# Nanobody substitutions against an ASCH domain surface

The surface the binder covers is built from strands, loops and helices of an ASCH domain-containing protein from the Terrabacteria group. It mixes exposed aromatic side chains with many acidic ones. Every structure and outcome here is a computational prediction, not a measurement.

Target sequence: MIISERTAQFGWEDDDGRGMRIIRMIMDGSKTATCSPMFSYTEDELAEIYANKDQIVTVIDKDERPWCNIRMLDVFETPFGDPDPRLVSGEGAGEDAEKFRQDHRLEWKDWFEEQGYALTEQMMLVAEVFELVEVAE

Starting nanobody: QVQLQESGGGLVQAGGSLRLSCAASGTLRIINGMGWYRQAPGKEREFVATITRRGRTKYADSVKGRFTISRDNAKNTVYLQMNSLKPEDTAVYYCAVRILVARIRTYWGQGTQVTVSS

Predicted structure:
Amino acid sequence: MIISERTAQFGWEDDDGRGMRIIRMIMDGSKTATCSPMFSYTEDELAEIYANKDQIVTVIDKDERPWCNIRMLDVFETPFGDPDPRLVSGEGAGEDAEKFRQDHRLEWKDWFEEQGYALTEQMMLVAEVFELVEVAE
Amino acid sequence: QVQLQESGGGLVQAGGSLRLSCAASGTLRIINGMGWYRQAPGKEREFVATITRRGRTKYADSVKGRFTISRDNAKNTVYLQMNSLKPEDTAVYYCAVRILVARIRTYWGQGTQVTVSS
């Protein structure tokens, strides 16, 4: 597999294997989108994320070990309260936007509480939609 | 924007000690991981130490037993206590922080020079 200079990193030191579960879902095709709150990006990071559109991106783990290549099909903004269907289905919620919202409320609960932020329906997300190209051998 | 301010570098004799600090400020975020890397002239940047939000540490073999990483989560500040310094520890030391929301993003400081004289 050819390693791209463009990367997407998943996982962290205390994540109980969550990062690798996400990477495996990408590799098995069950995860085709990801998102973050827009406020969590700097201006330079947003520019970098949007520049990945139509590019090959290498998925890496917390130790920068490459696992697969994806093609970034689209990058866009969508409100948490009315999320784009491609994001909802790509995150494994099918057509169920409420399941998508409930999953992310649980996923981000501790992070938002520690920051003092409220996860509201008006909050904008940056969504990335992608397809698997190649798995590392 | 996340801004990293490193301090504590300088010139020290072999066998001496220094304490580096790095404070993160800017956009409010949970700092999931904090660490130190170093780069000597003509060499690749190398890992020194990391600490997770829960306090779990890792060290490069070359610094184990001599360096201690710690953090103050309330101040978003990471510290590196460097004891028994050797001339081969001479490098620019970079603070790094990792922010996790959906995926990891790493932010780097500008670096602080540590020079260990023989």
């Amino acid at each position: 597999m050819i390693i791209s200079e463009r990367t997407a990193q998943f996982g962290w030191e205390d994540d109980d294997g969550r990062g690798m579960r996400i990477i495996r879902m990408i590799m098995d095709g069950s995860k085709t989108a990801t998102c973050s709150p827009m406020f969590s990006y700097t201006e330079d990071e947003l520019a970098e994320i949007y520049a990945n559109k139509d590019q090959i991106v290498t998925v890496i783990d917390k130790d920068e070990r490459p696992w697969c290549n994806i093609r970034m099909l689209d990058v866009f903004e969508t409100p948490f309260g009315d999320p784009d269907p491609r994001l909802v289905s790509g995150e494994g919620a099918g057509e169920d936007a409420e399941k998508f919202r409930q999953d992310h409320r649980l996923e981000w609960k501790d992070w938002f509480e520690e920051q003092g932020y409220a996860l509201t329906e008006q909050m904008m997300l940056v969504a990335e939609v992608f397809e698997l190209v190649e798995v590392a051998e | 924007q996340v801004q990293l301010q490193e301090s504590g570098g300088g010139l020290v004799q072999a066998g001496g000690s220094l304490r580096l600090s790095c404070a993160a400020s800017g956009t409010l975020r949970i700092i999931n991981g904090m660490g130190w890397y170093r780069q000597a002239p003509g060499k690749e940047r190398e890992f020194v130490a990391t600490i997770t939000r829960r306090g779990r540490t890792k060290y490069a073999d070359s610094v184990k037993g001599r360096f201690t990483i710690s953090r103050d989560n309330a101040k978003n500040t990471v510290y590196l206590q460097m004891n028994s310094l050797k001339p081969e520890d001479t490098a620019v030391y970079y603070c790094a922080v990792r922010i996790l929301v959906a995926r990891i993003r790493t932010y780097w400081g500008q670096g602080t020079q540590v020079t260990v004289s023989s």

Numbering runs sequentially along each chain, not by an antibody scheme. Each step modifies the best nanobody so far, called the parent.

## Step 1: R54L, R56K, R103T, I104Y

Two CDR2 arginines change along with two CDR3 residues. The starting nanobody has no reliable pose, so their original contacts are unknown. Predicted binding is reduced, and the placement stays uncertain.

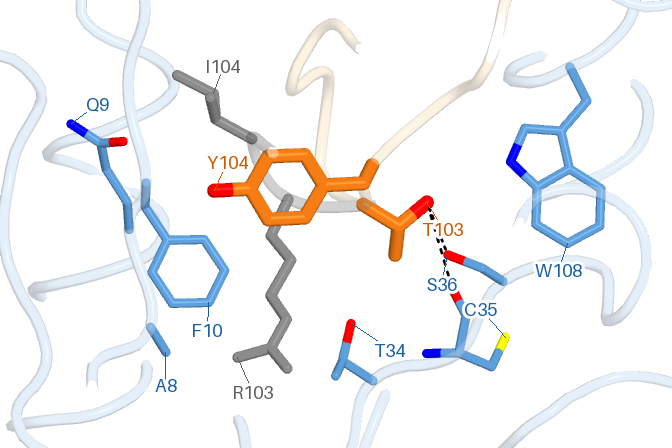
R103T and I104Y with target Gln9, Phe10 and Trp108; close-ups show old side chains gray, new ones orange and target residues blue. Only one of the repeated predictions is pictured each time, with dashes for its possible hydrogen bonds; the text goes by what most predictions agree on, which may be fewer bonds.

## Step 2: R29S, I30P, R105E, Y107R

These substitutions add a proline to CDR1 and rearrange charge in CDR3, at positions without known partners. The calculation disfavors the set. No dependable pose emerges to explain why.

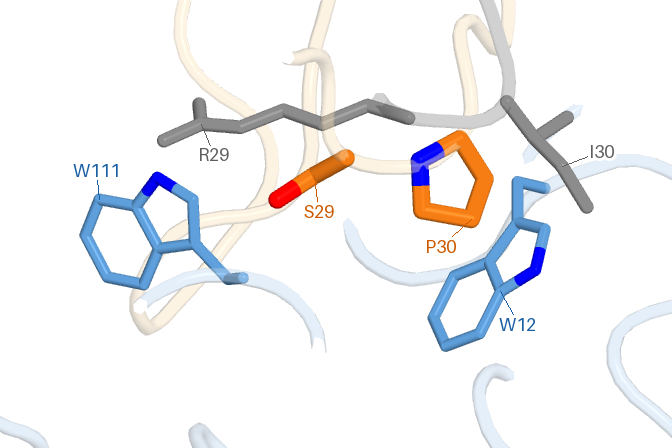
R29S and I30P with target Trp12 and Trp111, the old binder overlaid on the new pose.

## Step 3: R29K, V101N, R103I, T106S

CDR1 keeps its charge, while CDR3 loses an arginine and trades valine and threonine for asparagine and serine. The combination is predicted to be deleterious. Contacts are unresolved before and after.

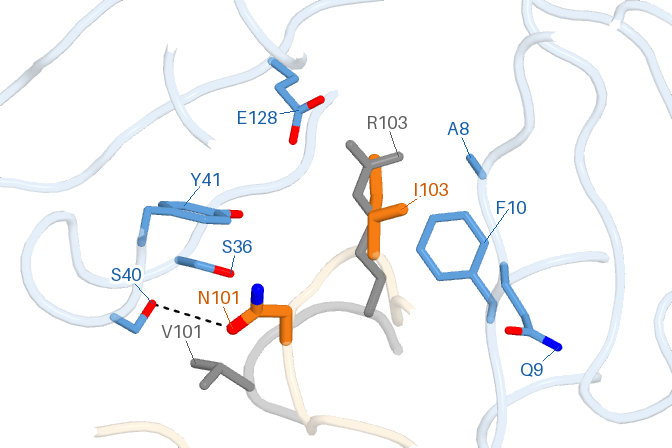
R103I and V101N with target Phe10, Tyr41 and Glu128.

## Step 4: R105N

Arg105 in CDR3, with no assignable partner, becomes a shorter, neutral amide. Predicted binding is reduced, again without a trustworthy pose.

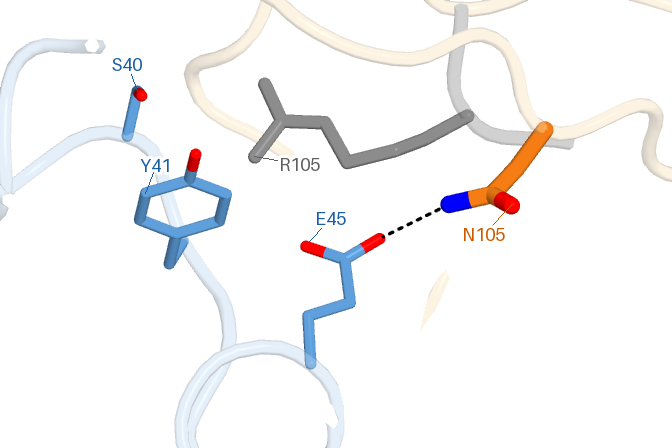
R105N with target Ser40, Tyr41 and Glu45.

## Step 5: R105F

The same arginine becomes aromatic. This is predicted to be neutral, and the parent stays. The pose remains uncertain, but size may matter more here than charge.

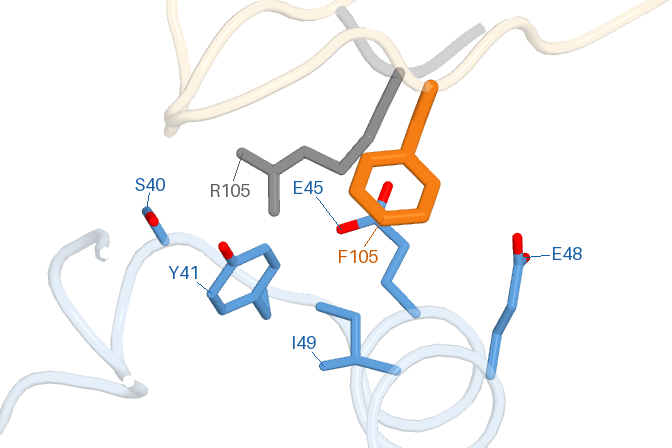
R105F with target Tyr41, Glu45 and Ile49.

## Step 6: R98N, L100K, R105K, T106A

These CDR3 substitutions remove both arginines, introduce lysines and drop a hydroxyl. The calculation disfavors them, and neither version docks convincingly enough to reveal a cause.

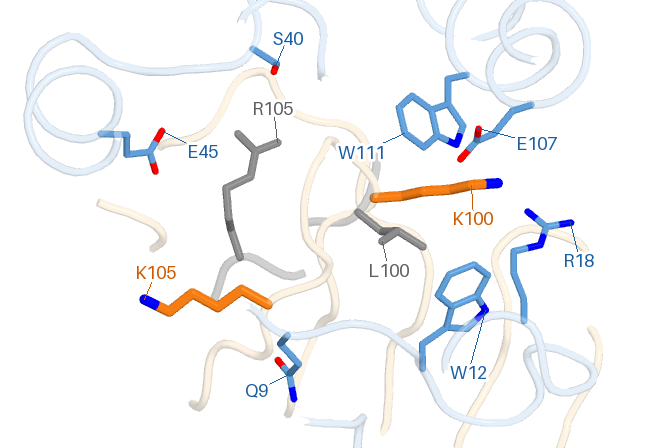
R105K and L100K with target Trp12, Glu45 and Glu107.

## Step 7: R105T

Binder Arg105 now becomes a small, branched threonine. The change is predicted to be damaging. Although contacts remain unknown, threonine and asparagine together suggest that short polar side chains suit this position poorly.

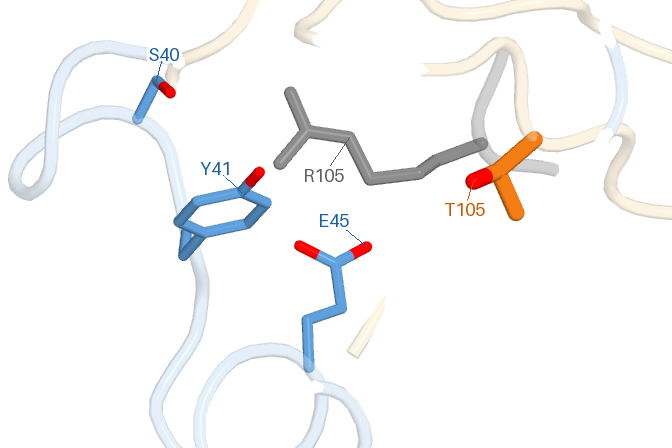
R105T with target Ser40, Tyr41 and Glu45.

## Step 8: I104V

Ile104 in CDR3, also without defined contacts, loses one methyl group. Predicted binding is greatly improved, and this design becomes the parent.

A well-defined pose appears. Binder Val104 forms a main-chain hydrogen bond with the backbone of target Gln9 and rests against Gln9, Phe10 and Trp12. Valine favors an extended backbone, and its smaller size plausibly lets the loop approach this strand. That would fit step 1, although tyrosine was not tested alone.

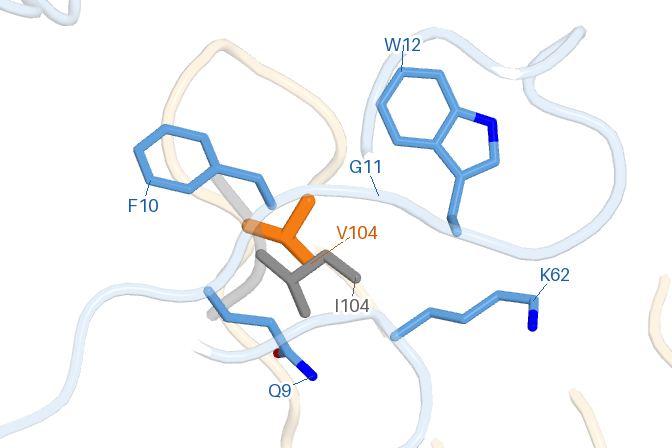
I104V with target Gln9, Phe10 and Trp12.

## Step 9: K58T, I99R, V101L, A102L

In CDR2, Lys58 lies against target Asp14. In CDR3, Ile99 grazes target Trp111, Val101 contacts Pro37, Trp108 and Trp111, and Ala102 meets Ser36. The set is predicted to be beneficial, and all four substitutions carry forward.

Thr58 only brushes Asp14. Arg99 hydrogen-bonds to the target Ser40 backbone and lies against Tyr41, while binder Arg105 loses its Ser40 bonds. Leu101 keeps both tryptophans, and Leu102 reaches target Trp12, Arg18, Ile22 and Glu107. Binder Ile31 and Arg53 also gain hydrogen bonds to target Gln115. Fuller packing and new bonds may both help, but this step cannot apportion credit.

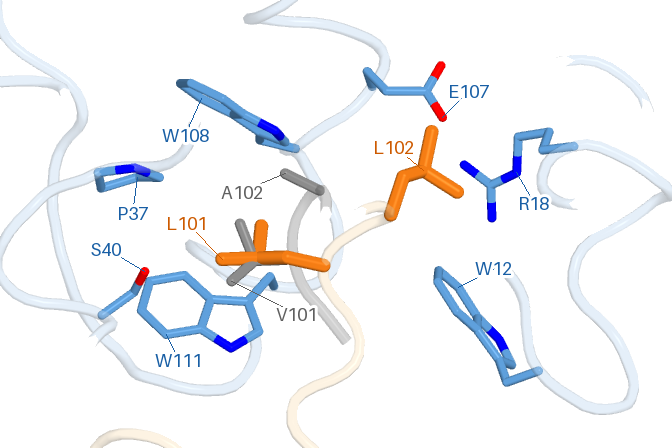
A102L and V101L with target Trp12, Arg18, Trp108 and Trp111.

## Step 10: L102A

Binder Leu102, which contacts target Trp12, Arg18, Ile22 and Glu107, reverts to alanine. Predicted binding is essentially unchanged, and the parent keeps leucine. Alanine makes only glancing contacts, so leucine's extra packing apparently contributes little.

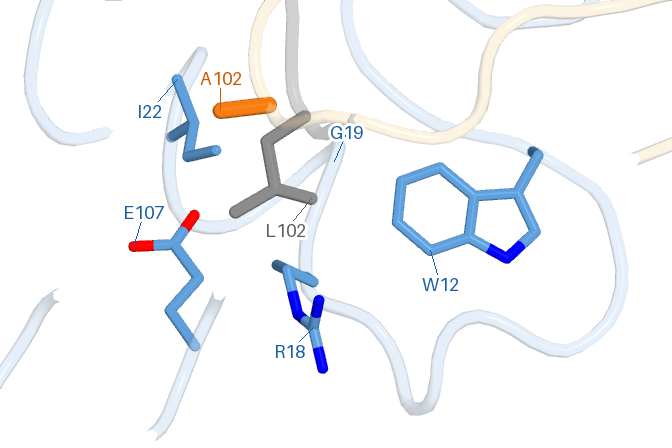
L102A with target Trp12, Arg18, Ile22 and Glu107.

## Step 11: R29N, L100T, R105H, Y107F

Binder Arg29 hydrogen-bonds to the backbone of target Phe39 and Tyr41 and, through its own backbone, to Gln115. Leu100 rests on target Trp12, Arg105 forms salt bridges with Glu45 and Glu48, and Tyr107 hydrogen-bonds to Glu45. The calculation disfavors replacing them.

Asn29 has no stable partner, Thr100 moves to Tyr41, His105 touches Tyr41 and Glu45 without salt bridges, and Phe107 lacks the bonding hydroxyl. The combined polar losses are a likely cause.

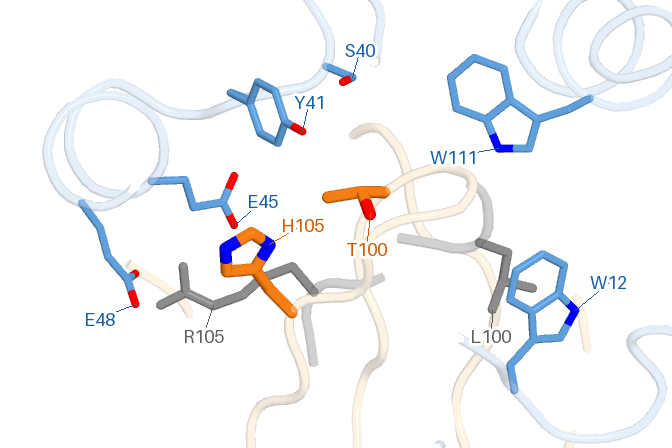
R105H and L100T with target Trp12, Tyr41, Glu45 and Glu48.

## Step 12: T27S, L101I, R103F, R105I

Binder Thr27 touches target Thr42, and Leu101 sits on Trp108 and Trp111. Arg103 lies along target Ala8 and Phe10 and pairs with Glu128, while Arg105 pairs with Glu45 and Glu48. Predicted binding is sharply reduced.

Ser27 scarcely reaches Thr42, and Ile101 leaves the tryptophans for Tyr41. Phe103 and Ile105 retain packing but cannot form salt bridges. Any of these losses could contribute.

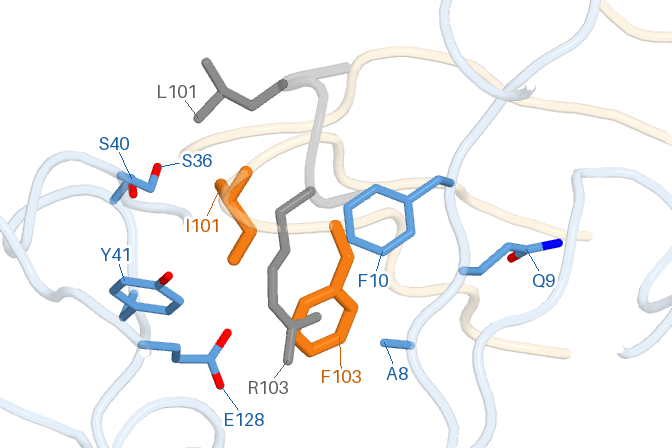
R103F and L101I with target Phe10, Tyr41 and Glu128.

## Step 13: R29M, I31S, N32R, R103W

In CDR1, Arg29 bonds to the target backbone, Arg29 and Ile31 to Gln115, and Asn32 to Glu114. Binder Arg103 pairs with target Glu128. These substitutions are predicted to be deleterious.

None of the new CDR1 residues holds a lasting contact, and Trp103 touches Ala8, Phe10 and Glu128 without charge pairing. Aromatic packing seemingly cannot offset the lost polar network.

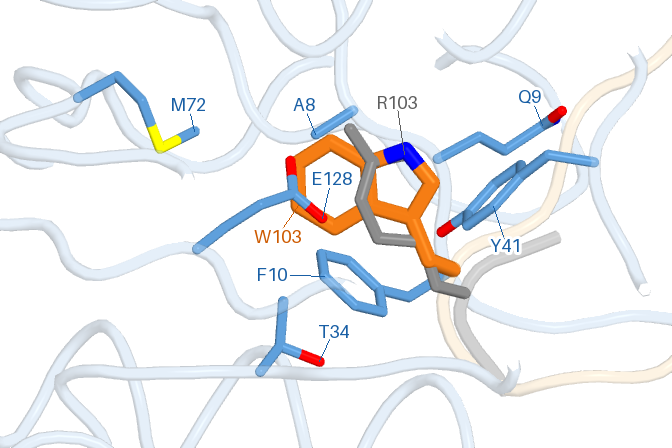
R103W with target Ala8, Phe10 and Glu128.

## Step 14: L101V

Binder Leu101, seated on target Trp108 and Trp111, returns to valine. The reversion is disfavored by the calculation.

Valine still touches both rings, but binder Arg29 loses its bonds to target Tyr41 and Gln115. Leucine's longer reach may hold the neighboring loops in better register, and it probably supplied part of the gain in step 9.

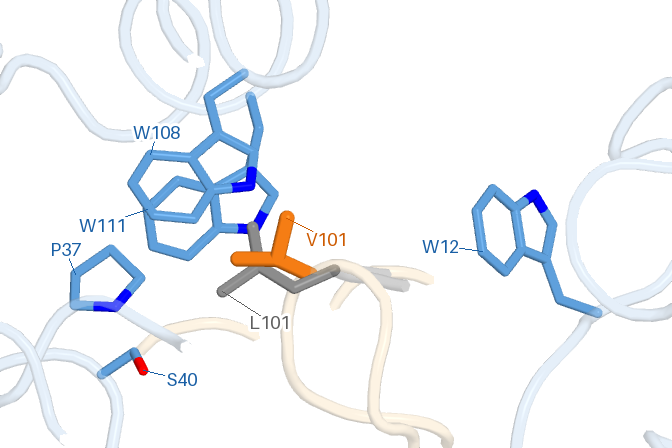
L101V with target Pro37, Trp108 and Trp111.

## Step 15: L28K, R56S, R103Y, Y107D

Binder Leu28 skims target Gln115. Arg56 pairs with target Asp14, Arg103 with Glu128, and Tyr107 hydrogen-bonds to Glu45. The set is predicted to be severely damaging.

The nanobody shifts. Lys28 meets target Phe39, Ser40 and Tyr117, and Tyr103 moves to Ile49 and Asn52. Ser56 touches Asp14 without a salt bridge, and Asp107 finds no partner. Removing arginines while adding a carboxylate probably suits this acidic surface poorly.

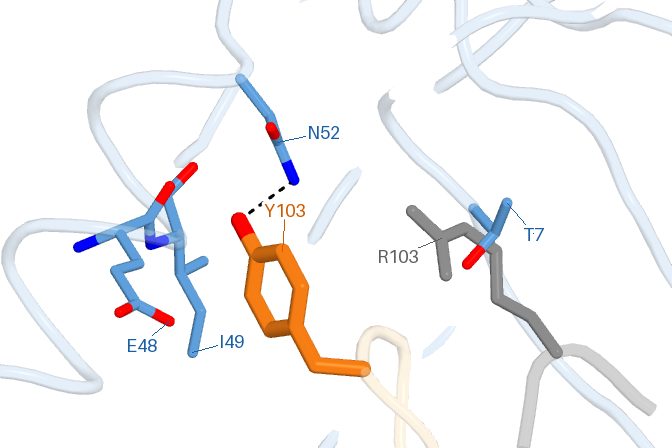
R103Y with target Glu48, Ile49 and Asn52, the old binder overlaid on the new pose.

## Step 16: R105F

Phenylalanine again replaces binder Arg105, which in this parent forms salt bridges with target Glu45 and Glu48. The substitution is predicted to be tolerated, with no clear gain, so arginine stays.

Phe105 lies against target Tyr41, Glu45 and Ile49. This packing may compensate for the salt bridges and several lost CDR1 hydrogen bonds.

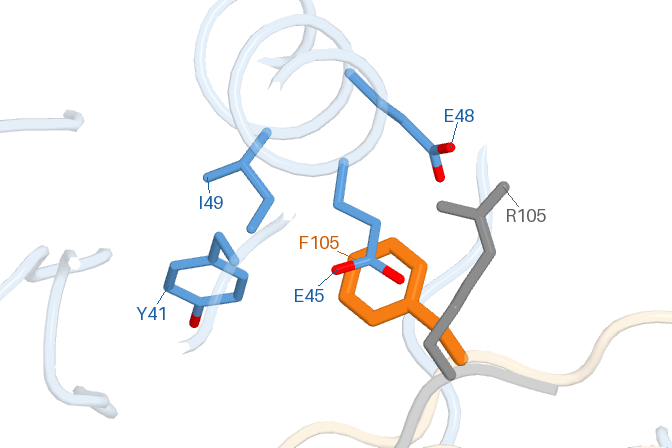
R105F with target Tyr41, Glu45, Glu48 and Ile49.

## Step 17: R29L

Binder Arg29, bonded to the target backbone at Phe39 and Tyr41 and to Gln115, becomes leucine. Predicted binding is greatly reduced.

Leu29 only grazes target Thr42, and binder Gln1, Thr27 and Ile30 lose contacts too. Arginine's long reach and multiple hydrogen-bond donors appear to anchor CDR1. Consistent with this, every set that replaced it also fared worse.

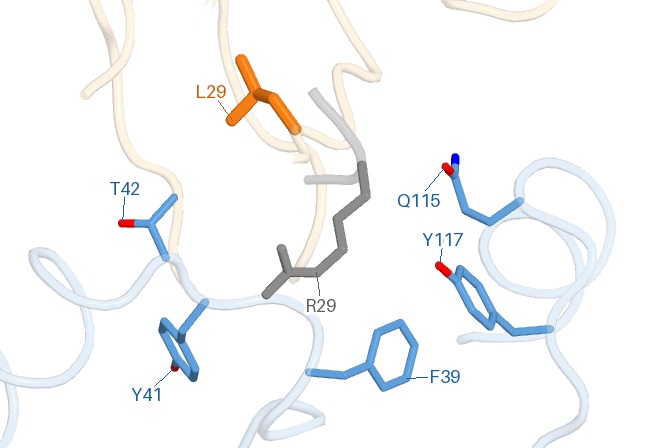
R29L with target Phe39, Tyr41, Thr42 and Gln115.

## What this target wants from a binder

The best design comes from step 9. It carries K58T, I99R, V101L, A102L and I104V, and its predicted binding is far better than that of the starting nanobody.

Final nanobody: QVQLQESGGGLVQAGGSLRLSCAASGTLRIINGMGWYRQAPGKEREFVATITRRGRTTYADSVKGRFTISRDNAKNTVYLQMNSLKPEDTAVYYCAVRRLLLRVRTYWGQGTQVTVSS

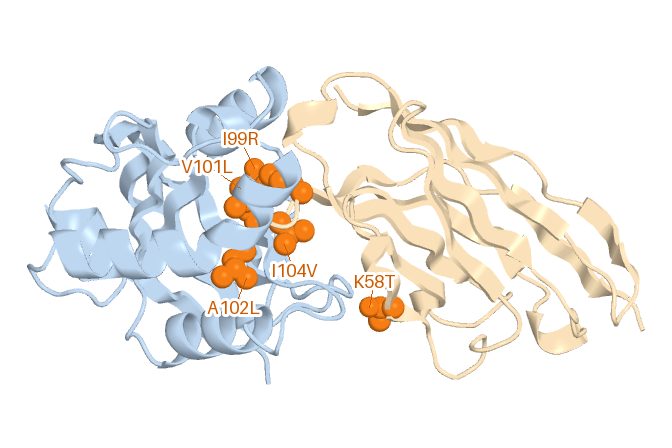
The final complex, with the target pale blue, the binder pale orange and side chains that differ from the start as orange spheres.

The predictions favor three binder residues most clearly: a compact Val104 against the target's Gln9 strand, Leu101 on target Trp108 and Trp111, and Arg29 reaching the target backbone at Phe39 and Tyr41. Binder position 105 accepts a large side chain, either arginine for salt bridges or phenylalanine for packing. Position 102 accepts leucine or alanine.

The models also pair binder Arg54, Arg56, Arg98 and Arg103 with target Glu113, Asp14, Glu13 and Glu128, respectively. These arginines were only replaced in groups, so their individual worth is uncertain.

The calculations argue against extra bulk at binder position 104, valine at 101, leucine at 29, short polar residues at 105, and stripping several polar contacts at once from this acidic surface.